# Mutating a minibinder against a UPF0223 family protein

The binder covers a surface formed by the N-terminal loop and adjoining helix of its target, a UPF0223 family protein from Lapidilactobacillus. The loop offers acidic side chains and exposed backbone, while the helix presents a largely hydrophobic patch.

Target: MEHNYSYPLDPDWSTAEILLVMHLYNLVEVAYEHQVNVAEFRNVWHEYTYFYPAKMDQRRLDHEFNAVSGYSIYRVQQAVQKAAPNQKTITMK

Starting binder: RRERLEKLKRKLLEAKEELKEEFLKEYKKLEDEEERDKLAEDFEEAMKRLEKVIANVTEELRKEQ

Folding the sequences together gives this model.
């Protein structure tokens, strides 16, 4: 389903960081609307936390994305962390 | 803020060009059809996301006139 909100993006980020954050947002959307690949999310999350290691920055981004989308980056990450070793996808409720 | 939106648009256009260049570079290295198809699919999905965001920022700038 196509989305009608604007992604919260910072023009001071590098092009690689913007693309990474856009990918993260898309995976969060997929987790709520369909089912997200656990391995793919974990890879993107790892890169994201390397880029944004401060938990306060991560919480700010989560809040901003939640404000426009209604979805929570943090809740998806928790679900991915709790996934069983043989669980290849998750879906948020 | 108009100025930040203009900067963001420039960055997104740069990202678009970088994505195209990286795709072509990696596509030329691959000989396996399945690997080439997967790379092209990933590229098209990333480009679609990028083009949608560029369109949204462009519309926001138009409204700021």
């Amino acid at each position: 389903m196509e989305h009608n909100y604007s992604y919260p993006l910072d023009p001071d980020w590098s092009t690689a960081e913007i693309l990474l954050v856009m990918h993260l947002y898309n995976l969060v959307e997929v987790a709520y609307e369909h089912q997200v690949n656990v391995a793919e999310f974990r890879n993107v999350w790892h890169e994201y936390t390397y880029f944004y290691p401060a938990k306060m920055d991560q919480r700010r981004l989560d809040h901003e994305f939640n404000a426009v989308s209604g979805y929570s980056i943090y809740r998806v990450q928790q679900a991915v962390q709790k996934a069983a070793p043989n669980q290849k996808t998750i879906t948020m409720k | 803020r108009r100025e930040r939106l203009e900067k963001l648009k420039r960055k997104l256009l740069e990202a678009k060009e970088e994505l195209k260049e990286e795709f072509l570079k990696e596509y030329k290295k691959l000989e396996d059809e399945e690997e080439r198809d997967k790379l092209a699919e990933d590229f098209e999905e990333a480009m679609k996301r990028l083009e949608k965001v560029i369109a949204n920022v462009t519309e926001e700038l138009r409204k700021e006139q």

The 65-residue binder meets this surface with two helices. All structures and binding effects described here are computed, not measured. Each step mutates the baseline, meaning the best design so far, and is compared with it.

## Step 1: K to M at position 11

Binder K11, in helix 1, hydrogen-bonds to the backbone of target P11 and W13 and rests against I18. With methionine, predicted affinity falls sharply, and no reliable bound arrangement emerges. Methionine cannot donate those hydrogen bonds, although that alone need not explain the loss. The baseline keeps K11.

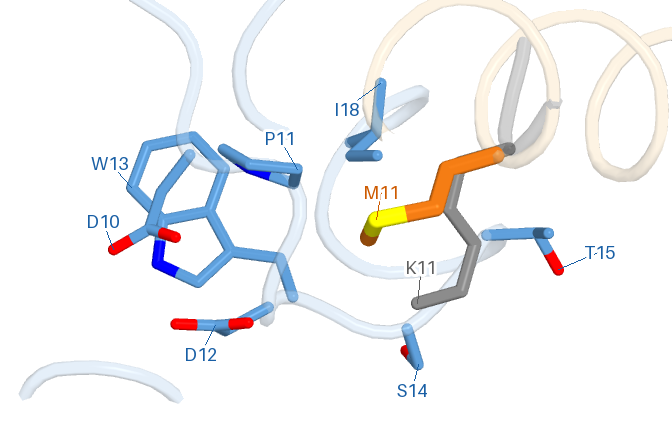
K to M at position 11, overlaid on the earlier pose, with the old side chain gray, the new one orange and target residues including P11, W13 and I18 blue. Here and below, any dashes link polar atoms that lie close in one sampled model; some don't hold up in repeat predictions, and the text doesn't count them.

## Step 2: L to F at position 8, E to D at position 14

Binder L8 sits against target L9 and P11, while binder E14 grazes target T15. The variant is a far poorer predicted binder and is dropped. Its placement is uncertain. The larger ring may crowd the loop, but neither mutation is tested alone.

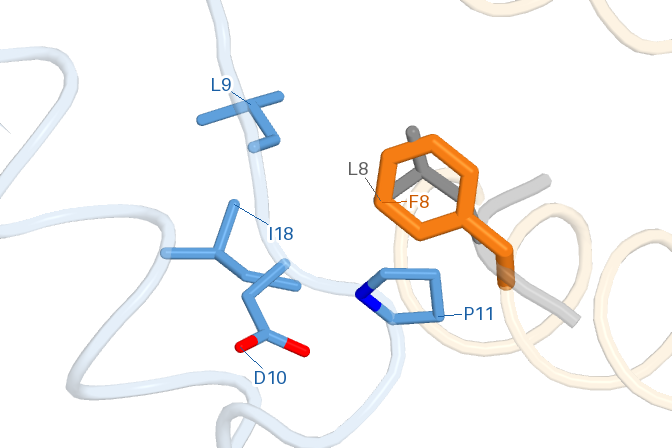
L to F at position 8, beside target L9 and P11.

## Step 3: A to I at position 15, E to D at position 18

Binder A15 contacts target T15 and L19, and binder E18 hydrogen-bonds to T15. The pair scores level with the baseline, which stands. I15 additionally reaches target I18, but the shorter D18 loses T15 and binder K11 loses its backbone bonds. These gains and losses may cancel.

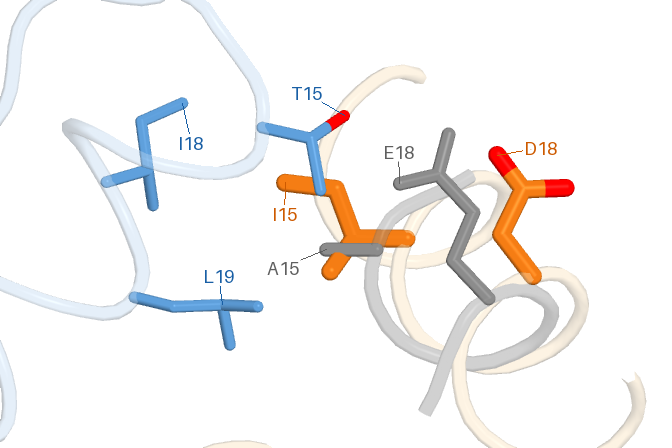
A to I at position 15 and E to D at position 18, with target T15, I18 and L19.

## Step 4: L to M at position 12, A to H at position 15

Binder L12 lightly touches target I18 and M22, and binder A15 lies against target T15 and L19. This variant comes out far behind in the prediction and is discarded. No dependable complex is modelled. A bulky, polar histidine may fit poorly against the target helix, though its effect is not isolated.

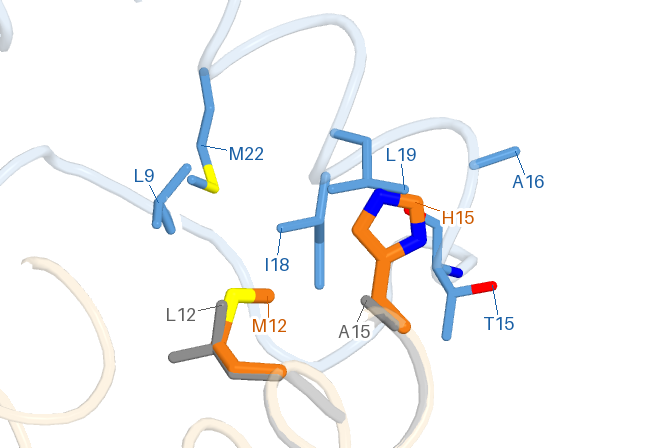
L to M at position 12 and A to H at position 15, overlaid on the earlier pose near target T15, I18, L19 and M22.

## Step 5: R to E at position 4

Binder R4 forms salt bridges with target D10 and D12 and leans on P11. The mutant is predicted to bind far worse. E4 only brushes P11, and the salt bridges vanish. An acid facing an acidic loop probably turns attraction into repulsion, and R4 is retained.

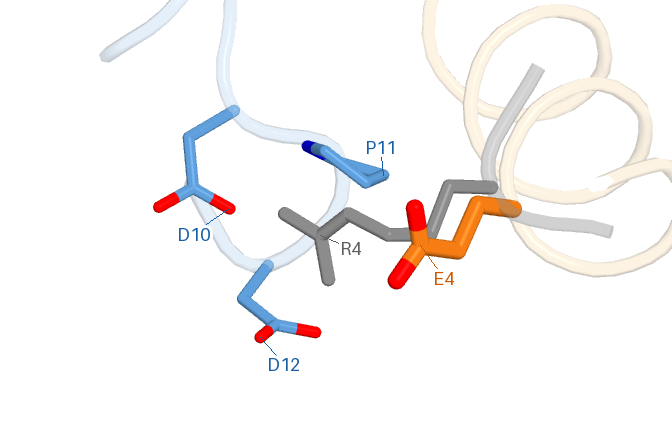
R to E at position 4, facing target D10, P11 and D12.

## Step 6: L to M at position 12, R to V at position 49

Binder L12 skims target I18 and M22, while R49, in binder helix 2, lies against target H23 and N26. The pair scores below the baseline and is not kept. M12 settles against M22, but V49 scarcely reaches the target. Losing arginine's reach may outweigh the added packing, although either mutation could be responsible.

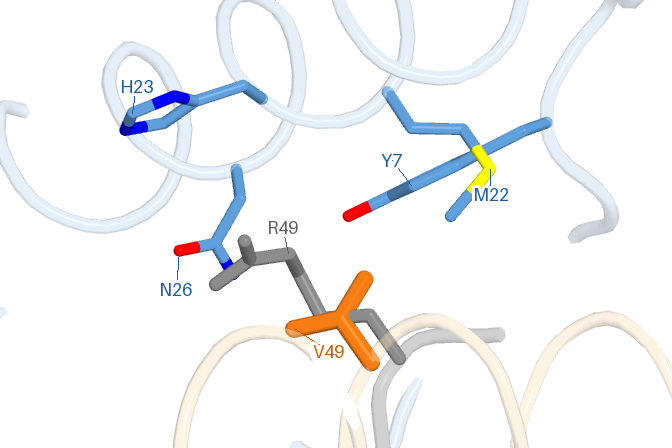
R to V at position 49, near target Y7, M22, H23 and N26.

## Step 7: A to G at position 15

This mutation removes the binder methyl group that meets target T15 and L19. Predicted affinity is essentially unchanged, and A15 stays. G15 hardly touches T15, and contacts shift elsewhere: binder R4, for example, trades its bridge to target D10 for a bond to the L9 backbone. Such adjustments may compensate.

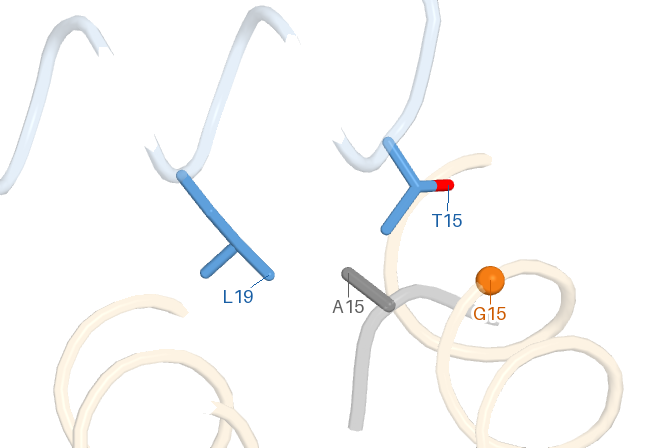
A to G at position 15, opposite target T15 and L19.

## Step 8: L to I at position 12, E to K at position 60

Binder L12 has marginal contact with target I18 and M22, and binder E60 hydrogen-bonds to target S6. The variant is predicted to bind better and becomes the baseline. I12 fits against I18, and K60 keeps the S6 bond. Elsewhere, binder L19 meets target L19, and binder R49 forms a salt bridge with target E29. Branched isoleucine may suit the hydrophobic patch, but the gain cannot be assigned to either mutation.

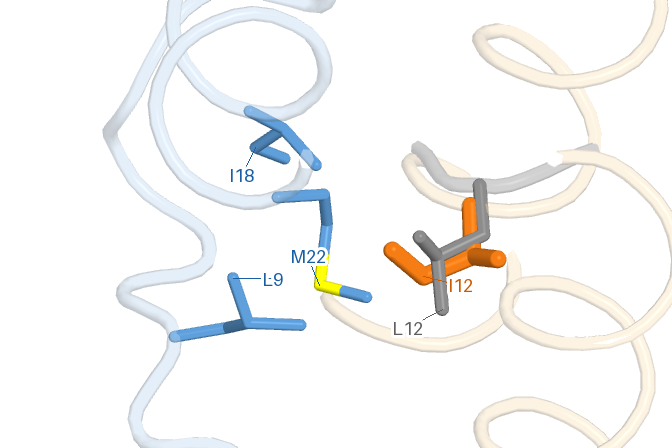
L to I at position 12, among target L9, I18 and M22.

## Step 9: L to I at position 61

Binder L61 has no lasting contact with the target. The prediction is about the same, so the baseline holds. I61 also stays clear of the target, which probably explains the neutral result.

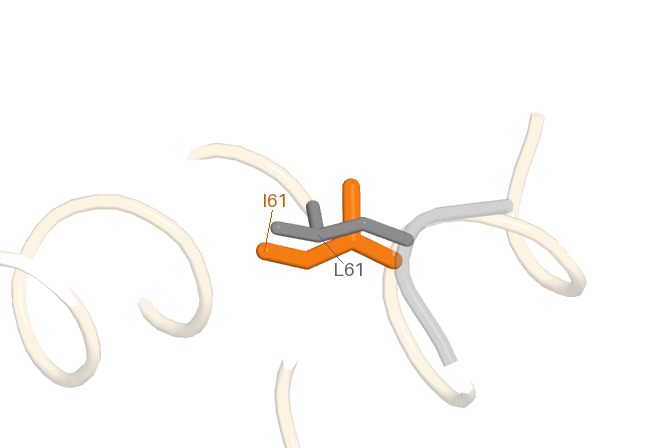
L to I at position 61, with no target residue close enough to show.

## Step 10: V to Q at position 53

In the baseline, binder V53 rests on target L9. Predicted affinity rises, and glutamine is carried forward. Q53 hydrogen-bonds to the backbone of target Y5 and Y7 and lies against S6 and Y7, while binder N56 gains a bond to the Y5 backbone. Glutamine's amide both donates and accepts hydrogen bonds, so it likely satisfies loop backbone groups that valine cannot.

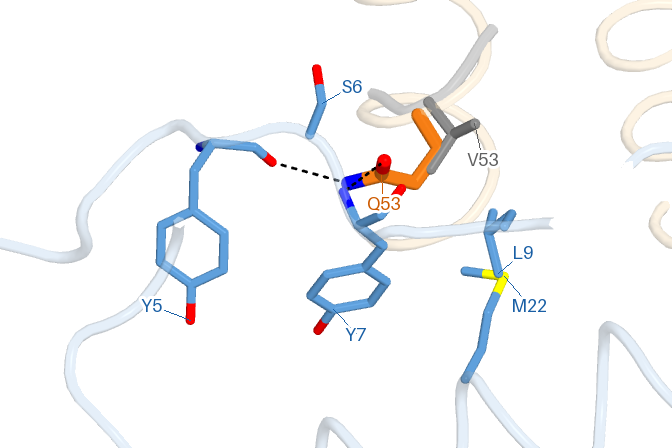
V to Q at position 53, alongside target Y5, S6, Y7 and L9.

## Step 11: K to L at position 11

Binder K11 still bonds to the backbone of target P11 and W13 and contacts I18. Leucine comes out even in the prediction and is not adopted. L11 nestles against target P11, W13, T15 and I18, so packing apparently substitutes for hydrogen bonding. The contacts do not explain why methionine fares so differently on the earlier baseline.

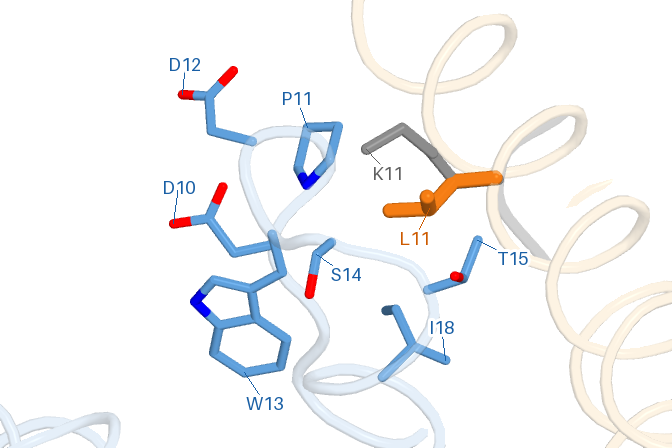
K to L at position 11, with target P11, W13, T15 and I18.

## Step 12: K to N at position 60

Binder K60 only grazes target S6 in this baseline. The mutant is a comparable predicted binder, and K60 remains. N60 touches S6 just as lightly, suggesting that little depends on this contact.

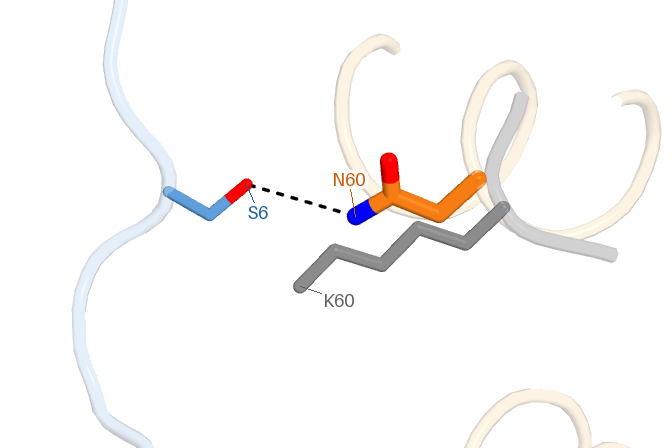
K to N at position 60, near target S6.

## Step 13: N to L at position 56, E to A at position 64

Binder N56 hydrogen-bonds to the backbone of target Y5, whereas binder E64 has no persistent target partner. The pair scores above the baseline and replaces it. L56 packs against Y5, A64 remains out of contact, and binder K52 and K60 gain hydrogen bonds to target N4 and S6, respectively. Nonpolar contact with the tyrosine is a plausible cause, although a contribution from A64 cannot be excluded.

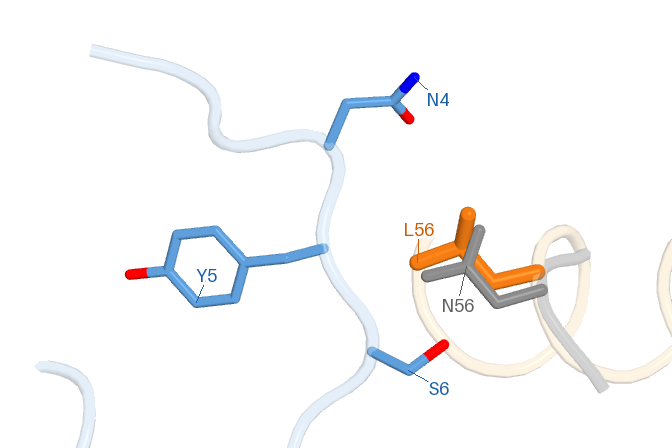
N to L at position 56, beside target N4, Y5 and S6.

## Step 14: E to L at position 22, K to R at position 52

Binder E22 makes no stable target contact, and binder K52 hydrogen-bonds to target N4. Predicted binding hardly changes, and neither mutation is kept. L22 brushes target L19, while R52 gives up N4 for glancing contact with target E2 and H3. Both positions appear peripheral.

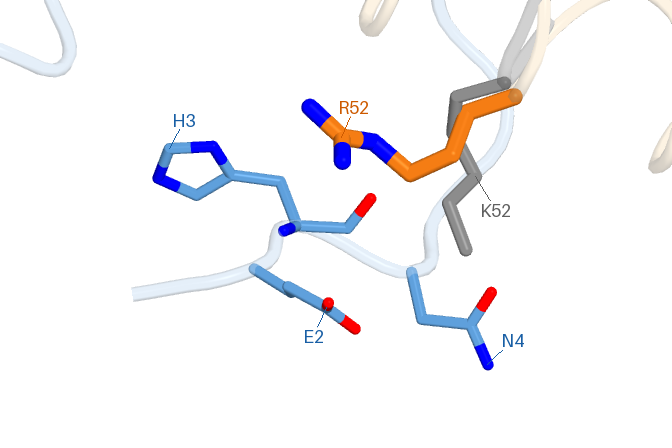
K to R at position 52, near target E2, H3 and N4.

## Step 15: R to F at position 4, K to F at position 7

Binder R4 and K7 both contact target P11 and form salt bridges with D12, and R4 also pairs with D10. The variant scores far below the baseline and is rejected. It cannot be placed on the target with confidence, probably because uncharged rings cannot replace the attraction to the acidic loop.

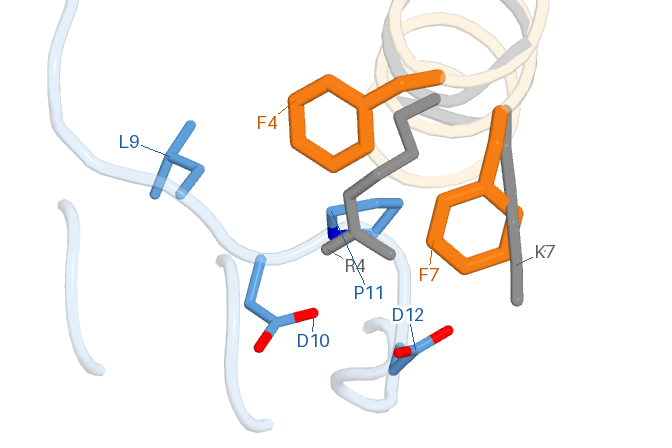
R to F at position 4 and K to F at position 7, overlaid on the earlier pose near target D10, P11 and D12.

## Step 16: L to Y at position 19

Binder L19 lies against target L19. The mutant is predicted to bind about as well, leaving the baseline in place. Y19 preserves that contact, suggesting room for a larger side chain.

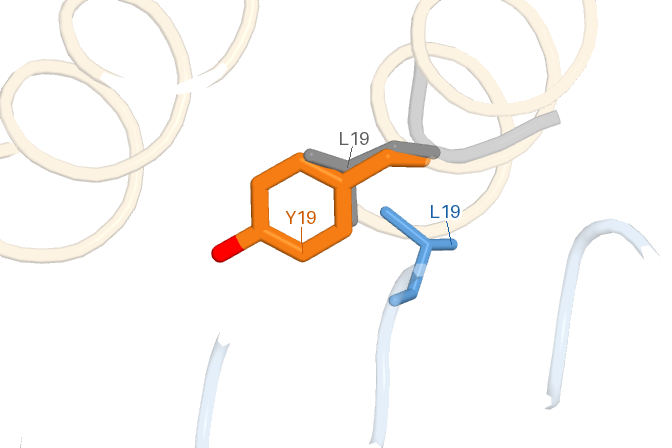
L to Y at binder position 19, against target L19.

## The final design and what the predictions favor

The best design is that of step 13, which carries I12, Q53, L56, K60 and A64. It is predicted to bind far better than the start, and its interface is modelled with confidence.

Final binder: RRERLEKLKRKILEAKEELKEEFLKEYKKLEDEEERDKLAEDFEEAMKRLEKQIALVTEKLRKAQ

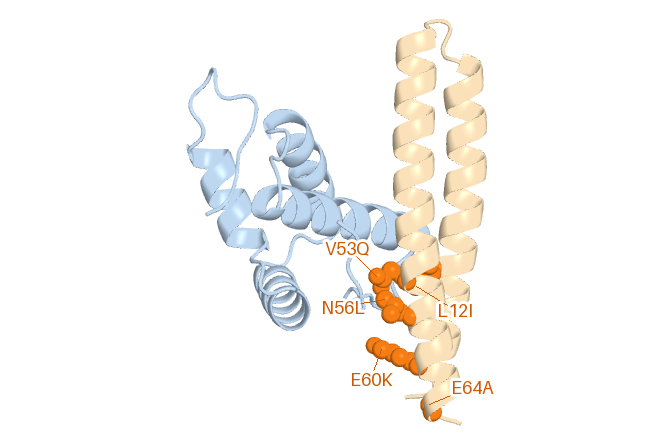
The final complex, with the target pale blue, the binder pale orange and side chains that differ from the start as orange spheres.

On binder helix 1, the predictions favor positive side chains at positions 4 and 7, facing target D10 and D12, with the clearest evidence for R4. Nonpolar residues at positions 8, 12, 15 and 19 cover target L9, P11, T15 and L19. Position 11 accepts lysine for backbone bonding or leucine for packing.

On helix 2, they favor glutamine at position 53 to engage the backbone of target Y5 and Y7, the only gain traced to a single mutation. Binder L50 covers target L19 and M22, and binder L56 covers target Y5. Support for I12, L56, K60 and A64 comes only from paired mutations.

The predictions argue against an acid at position 4, phenylalanines at both 4 and 7, and methionine at 11. Binder F8, M12, D14, H15 and V49 also warrant caution, though each appears only in unfavorable pairs.